# Editing a minibinder against a winged helix-turn-helix regulator

The target is a winged helix-turn-helix transcriptional regulator from Actinomycetota, or possibly one domain of it: MPDVFSALANPVRRQILAALRDGPRAVNDLASMFELGRPAVSEHLQVLRKAQLVREEPRGQQRFYHLEAVPLAEVDAWLHPFERYWRARMRDLGSVLDDLAADDAPAPTAASARPTTDIGKNTTA

The starting binder has 66 residues: QDDSSRLVEMLELRAKAYEYQAKALLFMEDIENKKGKTSGAAIKELRQFIEKAEEYEERFERLRAQ

In silico complex, binder last:
């Protein structure tokens, strides 16, 4: 069974999932959206289905595909430690900006004469 | 259904936060390479990237807390 990361590695499959956010779609609708033949879209949908990112709903002679987002929780969990990395980098950058503002700050009353003294403090989470 | 939409929106917000974080770091790199142009408009633009990143992070955290 393909894991969620293997299923998401292909940009077309990511675009298919994005299209499904607004509701279920049939294969022909997806094929027209992505300028792909129906067999290619069906192949992508089977990869997504095996990864449990979509489910099939039969409607007469067509099948509609629904987004199933639960496996995306694994992707979110994997990305979470990288959020802390980026947050630390942003905190360091905010400190540099605060130092630049302090160096440019006029000692007396000329803050308005140098608009660059408008630097507010960034909040870090 | 609502849970699926929430997870997708959370990942979109995280991607946006990463996008603006990267813009801020690359823009700061450009400022450092152009020493003497680090005040005024450049600082304001860099701060805007940081503020956008923080805005998306805050929205992400609010959705996650639900």
């Amino acid at each position: 069974m393909p894991d969620v990361f293997s299923a998401l590695a292909n940009p077309v499959r990511r675009q298919i999932l994005a299209a499904l956010r607004d509701g279920p779609r049939a294969v022909n609708d997806l094929a027209s959206m992505f300028e792909l033949g129906r067999p290619a879209v069906s192949e992508h949908l089977q990869v997504l289905r095996k990864a449990q990112l979509v489910r099939e709903e039969p409607r007469g002679q067509q099948r509609f595909y629904h987004l199933e987002a639960v496996p995306l929780a694994e992707v979110d969990a994997w990305l979470h430690p990288f959020e802390r990395y980026w947050r630390a980098r942003m905190r360091d950058l905010g400190s540099v900006l605060d130092d630049l503002a302090a160096d440019d700050a006029p000692a007396p009353t000329a803050a308005s004469a140098r608009p660059t003294t408008d630097i507010g403090k960034n909040t870090t989470a | 259904q609502d849970d699926s939409s929430r997870l997708v929106e959370m990942l979109e917000l995280r991607a946006k936060a990463y996008e603006y974080q990267a813009k801020a770091l690359l823009f700061m790199e450009d400022i450092e390479n152009k020493k003497g142009k680090t005040s005024g408009a450049a600082i304001k633009e860099l701060r805007q990237f940081i503020e956008k990143a923080e805005e998306y992070e805050e929205r992400f955290e609010r959705l996650r807390a639900q």

The target's site is mostly helical. One end includes Leu8, Arg14, Leu17, Ala18, Arg21 and the stretch from Leu67 to Ala73. The middle holds Asp76, Leu79, His80, Phe82, Glu83, Trp86 and Arg87, and the far end runs from Met90 to Asp104.

All structures and binding changes here are computed, and none is confirmed by measurement. Each step edits the working design, meaning the best so far, and is compared with it. That is initially the starting binder, which has no reliable modelled position on the target.

## The start of the binder's first helix

Problem 1. How does Glu9 to Leu alter the way the binder recognises the target?

Solution. Predicted recognition is essentially unchanged. This first-helix edit trades a negative charge for a hydrophobic group, but neither version docks convincingly, leaving no contacts to compare. Glu9 stays.

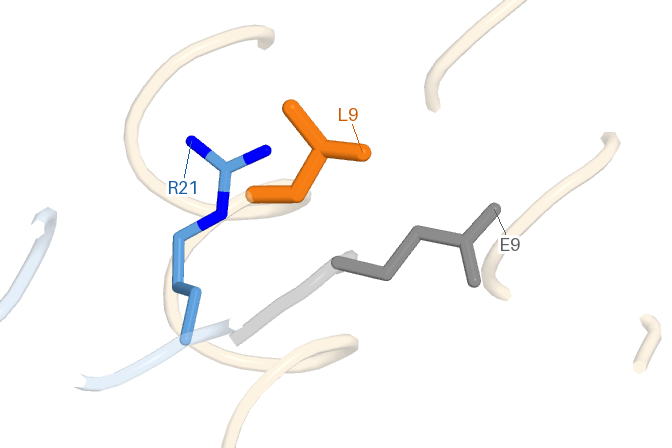
Glu9 to Leu with target Arg21, showing the old side chain in gray, the new in orange and the target in blue. Dashes in these pictures mark polar contacts in a single prediction; the text follows the consensus of the predictions, so the two can differ.

Problem 2. Suppose Ser4 to Ala were present. Would the design become a poorer binder?

Solution. No, a better one, the prediction says. The binder now takes up a defined position, with Ala4 against the target's Leu67, Glu68 and Ala69. Alanine favors helices and has no hydroxyl to bury, either of which could help here. Ala4 enters the working design.

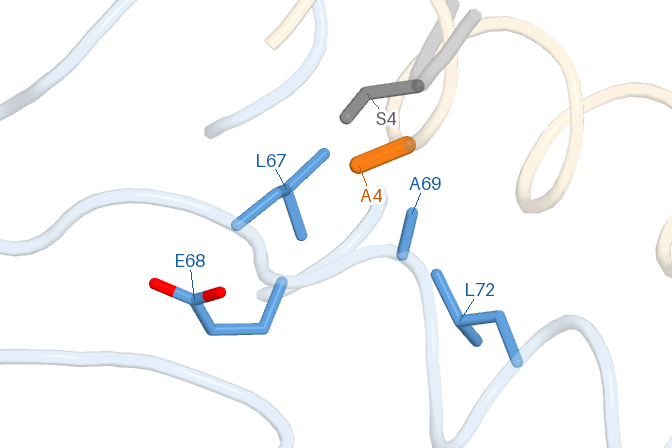
Ser4 to Ala with target Leu67, Glu68, Ala69 and Leu72.

## Along both helices

Problem 3. Briefly: Leu11 to Phe, Arg47 to Leu and Arg64 to Ile, and binding?

Solution. They greatly impair predicted binding, and docking becomes uncertain. In the working design, first-helix Leu11 rests on the target's Val75 and Asp76. On the second helix, Arg47 lies against target Leu97 and forms a salt bridge with Asp98, while Arg64 pairs with Glu83. Crowding or lost charge pairing could be responsible, but no edit is isolated. All are dropped.

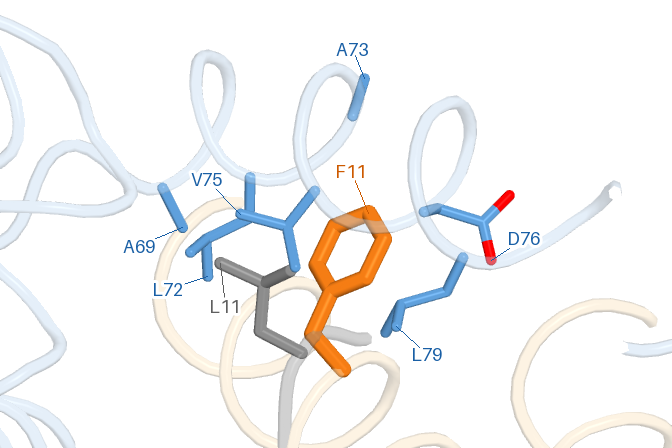
Leu11 to Phe with target Ala69, Leu72, Ala73, Val75, Asp76 and Leu79.

Problem 4. What consequence do Ala4 to Leu, Leu25 to Tyr and Leu46 to Met have for binding?

Solution. Predicted binding becomes much weaker, with no dependable placement. Beforehand, Ala4 sits by target residues 67 to 69, first-helix Leu25 meets the target's Trp86, Arg89 and Met90, and second-helix Leu46 meets its Leu93 and Leu97. Larger or longer side chains may fit these spots poorly, though the blame cannot be divided. The working design stands.

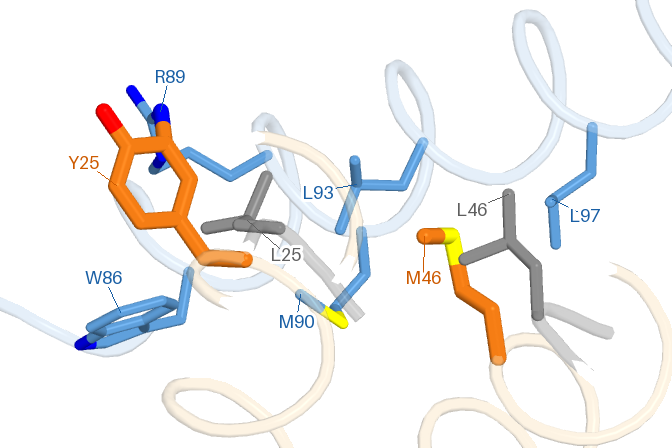
Leu25 to Tyr and Leu46 to Met with target Trp86, Arg89, Met90, Leu93 and Leu97.

Problem 5. Would Val8 to His, Arg14 to Gly and Ile50 to Leu hurt the binder's grip?

Solution. Yes, they are predicted to weaken it severely, leaving its position unresolved. Before the edits, Val8 nestles among the target's Arg21, Leu67 and Leu72. Binder Arg14, also on the first helix, forms salt bridges with target Asp76 and Glu83 and touches Leu79, while second-helix Ile50 contacts target Leu93. A polar ring among leucines and a helix-loosening glycine are both plausible culprits. None of the edits is kept.

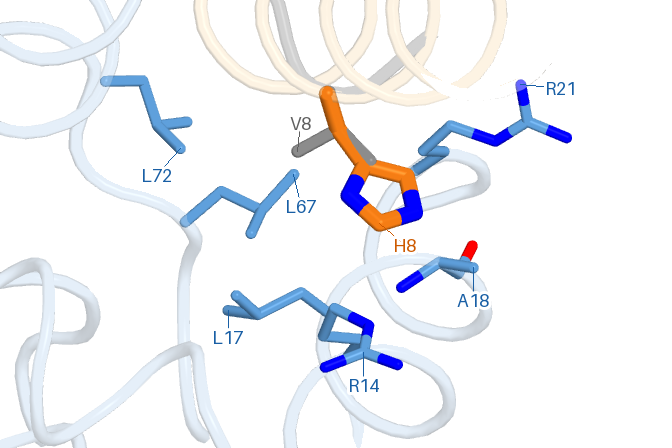
Val8 to His, overlaid on the earlier design's pose, with target Arg14, Leu17, Ala18, Arg21, Leu67 and Leu72.

Problem 6. How do Ser5 to Trp, Ala24 to Met and Arg64 to Tyr alter recognition?

Solution. Predicted recognition worsens sharply, and the binder no longer settles on the site. On the first helix, Ser5 originally hydrogen-bonds to the backbone of target Arg21, and Ala24 lies against target Met90. Replacing these small residues may crowd the interface, and tyrosine cannot reproduce Arg64's salt bridge to target Glu83. The causes remain entangled, and the set is discarded.

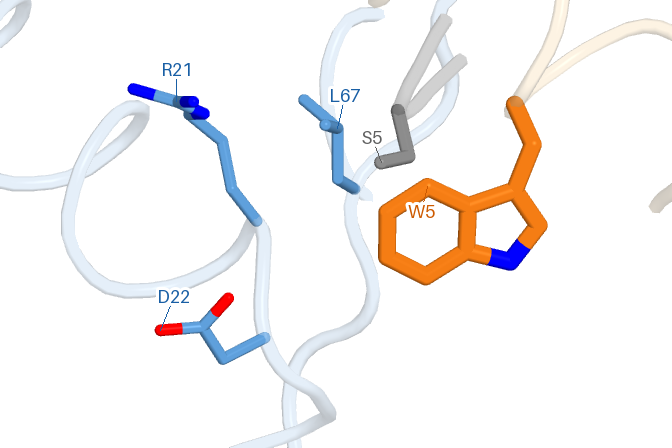
Ser5 to Trp with target Arg21, Asp22 and Leu67.

## The middle of the site and the edge near target Arg21

Problem 7. Suppose Phe60 to Lys were present. Would the design bind more poorly?

Solution. No, it is expected to bind better. Phe60, on the second helix, only grazes the target's Asp76 and Glu83, whereas lysine lies along Glu83 and forms a salt bridge with it. A positive charge seems to suit this acidic patch better than a ring does. Binder Glu54 also pairs with target Arg87, although some packing elsewhere is lost and binder Glu57 comes close to the like-charged Glu83. Lys60 is carried forward.

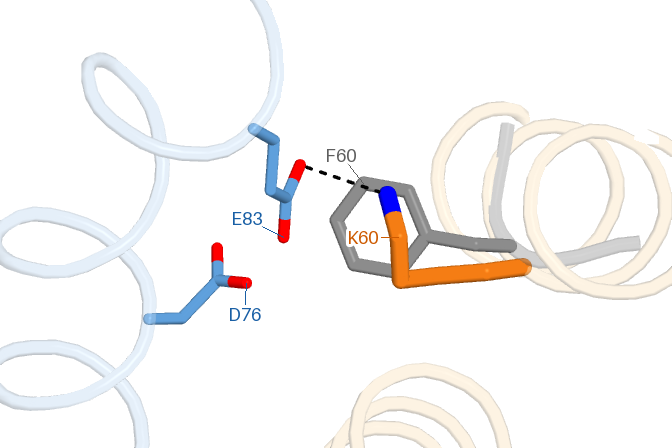
Phe60 to Lys with target Asp76 and Glu83.

Problem 8. Briefly: Ser5 to Gly, Tyr18 to Phe and Asp30 to Arg, and binding?

Solution. Together these first-helix edits improve predicted binding. Gly5 gives up serine's hydrogen bond and just brushes the target's Arg21 and Leu67. Phe18 lightly touches target Glu83 and Trp86, where tyrosine has no lasting contact, and residue 30 makes none in either form. Binder Gln21 regains contact with target Trp86, while Glu9 loses its salt bridge to target Arg21. These shifts do not clearly explain the gain. All three edits are kept.

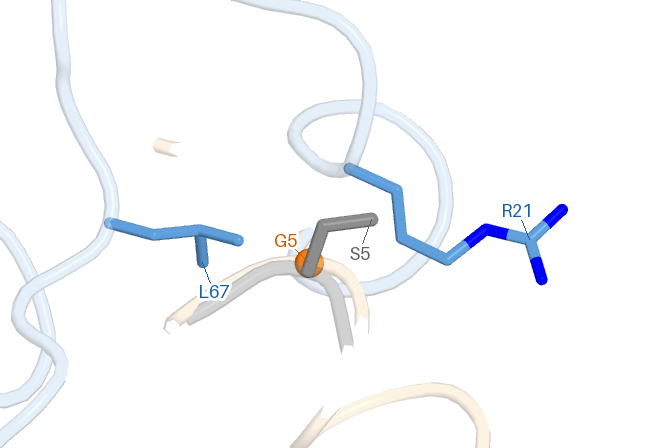
Ser5 to Gly with target Arg21 and Leu67.

Problem 9. What consequence does Gln21 to Thr have for binding?

Solution. Binding becomes far weaker in the prediction. Both residues reach from the first helix to the target's Trp86 and Met90, so their own contacts explain little. However, binder Leu25 loses Met90, and target Arg87 switches its salt bridge from binder Glu54 to Glu57. Short, beta-branched threonine may disturb the helix or its seating. Gln21 remains.

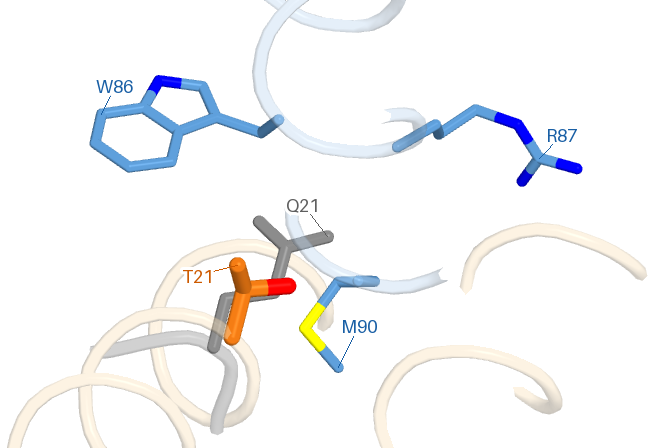
Gln21 to Thr with target Trp86, Arg87 and Met90.

Problem 10. Would the Gly5 to Trp variant hurt the binder's grip?

Solution. Yes, the modelled grip weakens greatly. Tryptophan presses on target Arg21, which glycine hardly reaches, but binder Val8 loses target Leu72. The large ring may push this end of the helix out of place, despite new contacts farther along. That would also fit step 6, which includes the same tryptophan. Gly5 is retained.

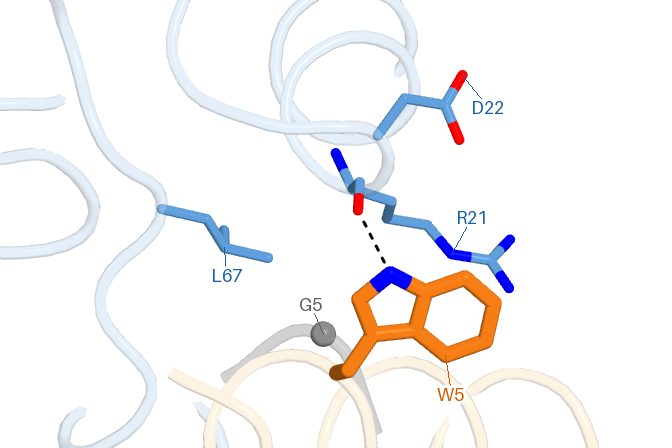
Gly5 to Trp with target Arg21, Asp22 and Leu67.

Problem 11. How does Gln1 to Met alter recognition?

Solution. Computed recognition stays about the same. Glutamine touches target Gly23, and methionine touches target Arg21 instead. This terminal loop residue is probably too mobile for either contact to matter much. Gln1 stays.

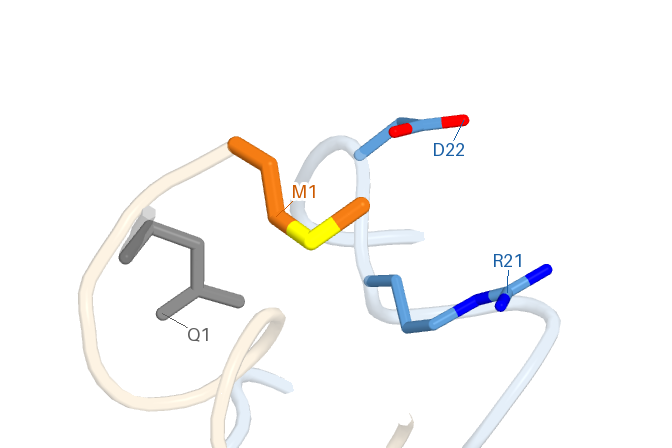
Gln1 to Met, with the old binder overlaid on the new pose, beside target Arg21 and Asp22.

Problem 12. Suppose Asp2 to Ser, Ala15 to Leu and Glu57 to Ala were present. Would the design become a poorer binder?

Solution. No, a better one is predicted. Ser2, in the terminal loop, skims target Arg21, and first-helix Leu15 reaches target Arg14; neither predecessor makes a steady contact. On the second helix, Ala57 keeps glutamate's contact with target Arg87 without placing a negative charge beside Glu83. Binder Leu11 also shifts from target Val75 to Leu8. Added packing and reduced repulsion may both contribute, and the edits are adopted together.

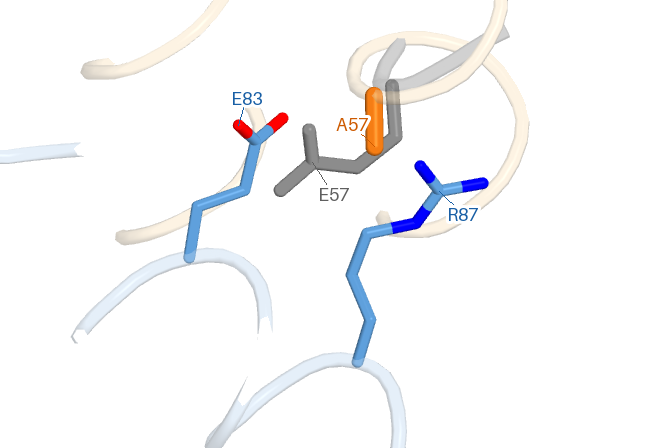
Glu57 to Ala with target Glu83 and Arg87.

## The far end of the site and the acidic patch

Problem 13. Briefly: Met28 to Asn and binding?

Solution. No appreciable effect is predicted. Either side chain, late in the first helix, touches target Leu93, though binder Val8 loses target Ala18 in the variant. Tolerance of a small polar residue suggests that position 28 lies at the rim of the interface. Met28 is left in place.

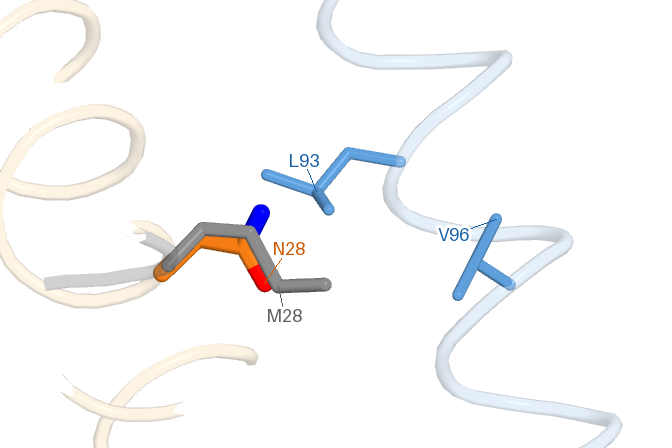
Met28 to Asn with target Leu93 and Val96.

Problem 14. What consequence does Arg64 to Pro have for binding?

Solution. Predicted binding becomes weaker. Near the end of the second helix, Arg64 now forms a salt bridge with target Asp76 and a hydrogen bond with His80. Proline holds neither and may distort the helix, and contacts gained elsewhere apparently do not compensate. Loss of this charge could also contribute in steps 3 and 6. Arg64 is preserved.

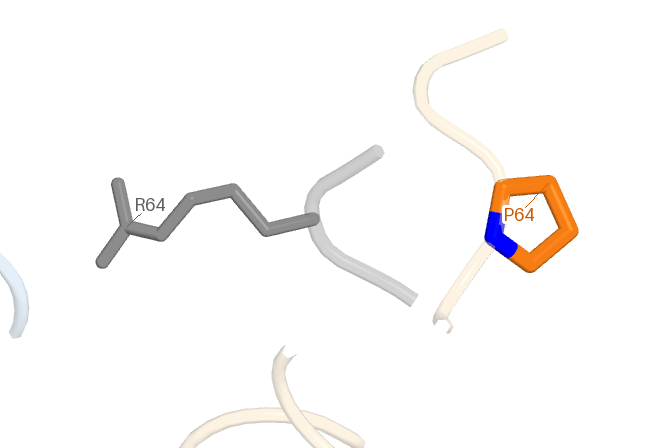
Arg64 to Pro, with the old binder overlaid on the new pose and no target residue near enough to draw.

Problem 15. Would the binder edit Arg14 to Thr hurt its grip?

Solution. No, it is predicted to improve it. Arginine forms salt bridges with the target's Asp76 and Glu83, hydrogen-bonds to the Asp76 backbone and touches Leu79. Threonine simply lies against Glu83 and hydrogen-bonds to it. Meanwhile, binder Lys60 gains a salt bridge to Asp76, and binder Phe18 reaches target Phe82. A smaller side chain may let these neighbors fit better, while still offering a hydrogen bond that the glycine of step 5 cannot. Thr14 joins the working design.

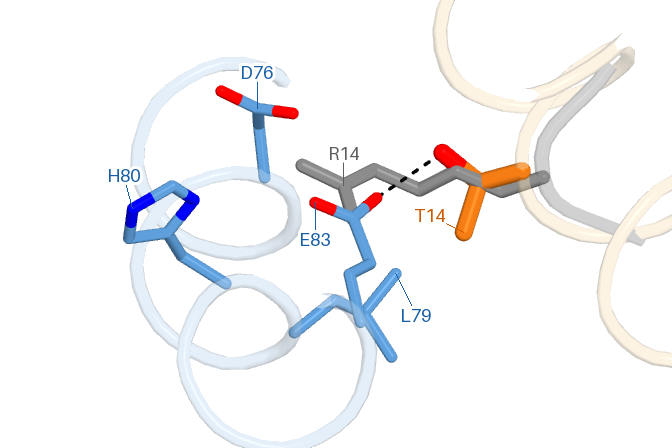
Binder Arg14 to Thr with target Asp76, Leu79, His80 and Glu83.

Problem 16. How does Gly40 to Asp alter recognition?

Solution. Recognition is about the same in the model. This second-helix position has no persistent target contact with either residue, so the added charge probably faces solvent. Gly40 stays.

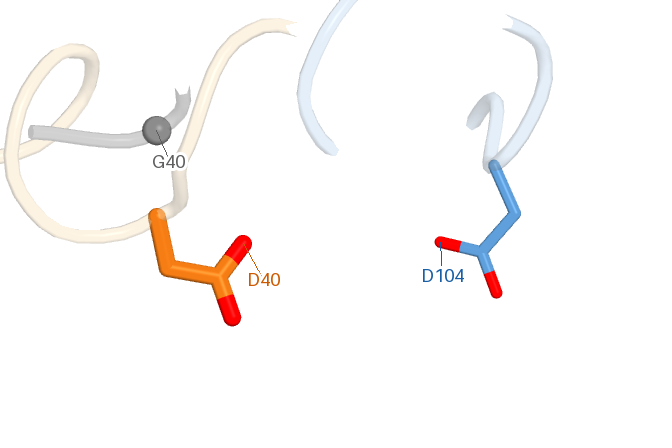
Gly40 to Asp with target Asp104.

Problem 17. Suppose Met28 to Tyr were present. Would the design become a poorer binder?

Solution. No, it is expected to be about as good as before. Tyrosine keeps methionine's contact with target Leu93 and also reaches Val96 and Ile119. As with asparagine, the change matters little, consistent with a tolerant rim position. Met28 remains.

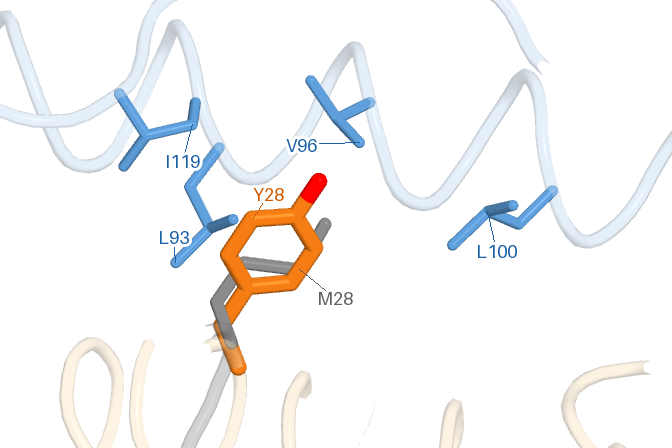
Met28 to Tyr with target Leu93, Val96, Leu100 and Ile119.

## The whole interface

The best design overall comes from step 15: QSDAGRLVEMLELTLKAFEYQAKALLFMERIENKKGKTSGAAIKELRQFIEKAEEYAERKERLRAQ

It carries Ser2, Ala4, Gly5, Thr14, Leu15, Phe18, Arg30, Ala57 and Lys60. Its modelled interface is well defined, and its predicted binding is far better than the starting binder's.

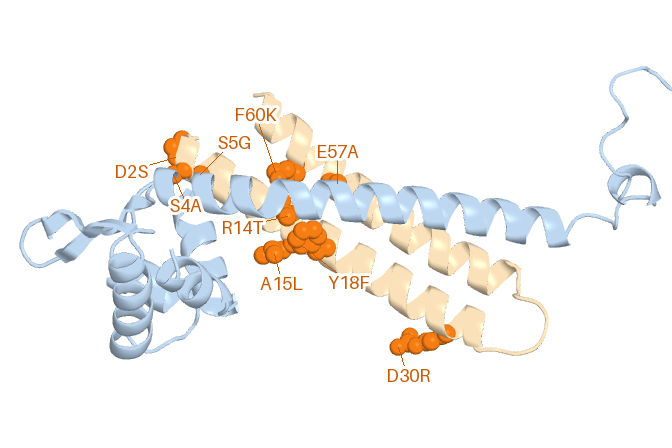
The final complex, with the target pale blue, the binder pale orange and side chains that differ from the start as orange spheres.

The predictions favor a binder with nonpolar packing at both ends and matched charges between. At one end, small Ala4 and aliphatic Leu7, Val8, Leu11 and Leu15 cover the target's surface around Leu8, Arg14, Leu17, Leu67 and Leu72, while Glu12 pairs with target Arg21. At the other, Gln21, Ala24 and Leu25 gather around target Trp86 and Met90, and Ile43, Leu46 and Ile50 cover the target's hydrophobic stripe from Met90 to Leu100. Many of these positions are never edited alone, so their individual importance is uncertain.

In the middle, the target's Asp76 and Glu83 favor positive charges at binder positions 60 and 64 and a small hydrogen-bonding residue at 14, with Phe18 against target Leu79 and Phe82. Binder Glu54 and Arg47 complement the target's Arg87 and Asp98.

The predictions argue against tryptophan at binder position 5, threonine at 21 and proline at 64. An acid at 57 is also suspect, although its removal comes with other edits and binder Glu61 remains near target Glu83. Positions 1, 28 and 40 tolerate the replacements tried, and extra contacts alone do not ensure better predicted binding.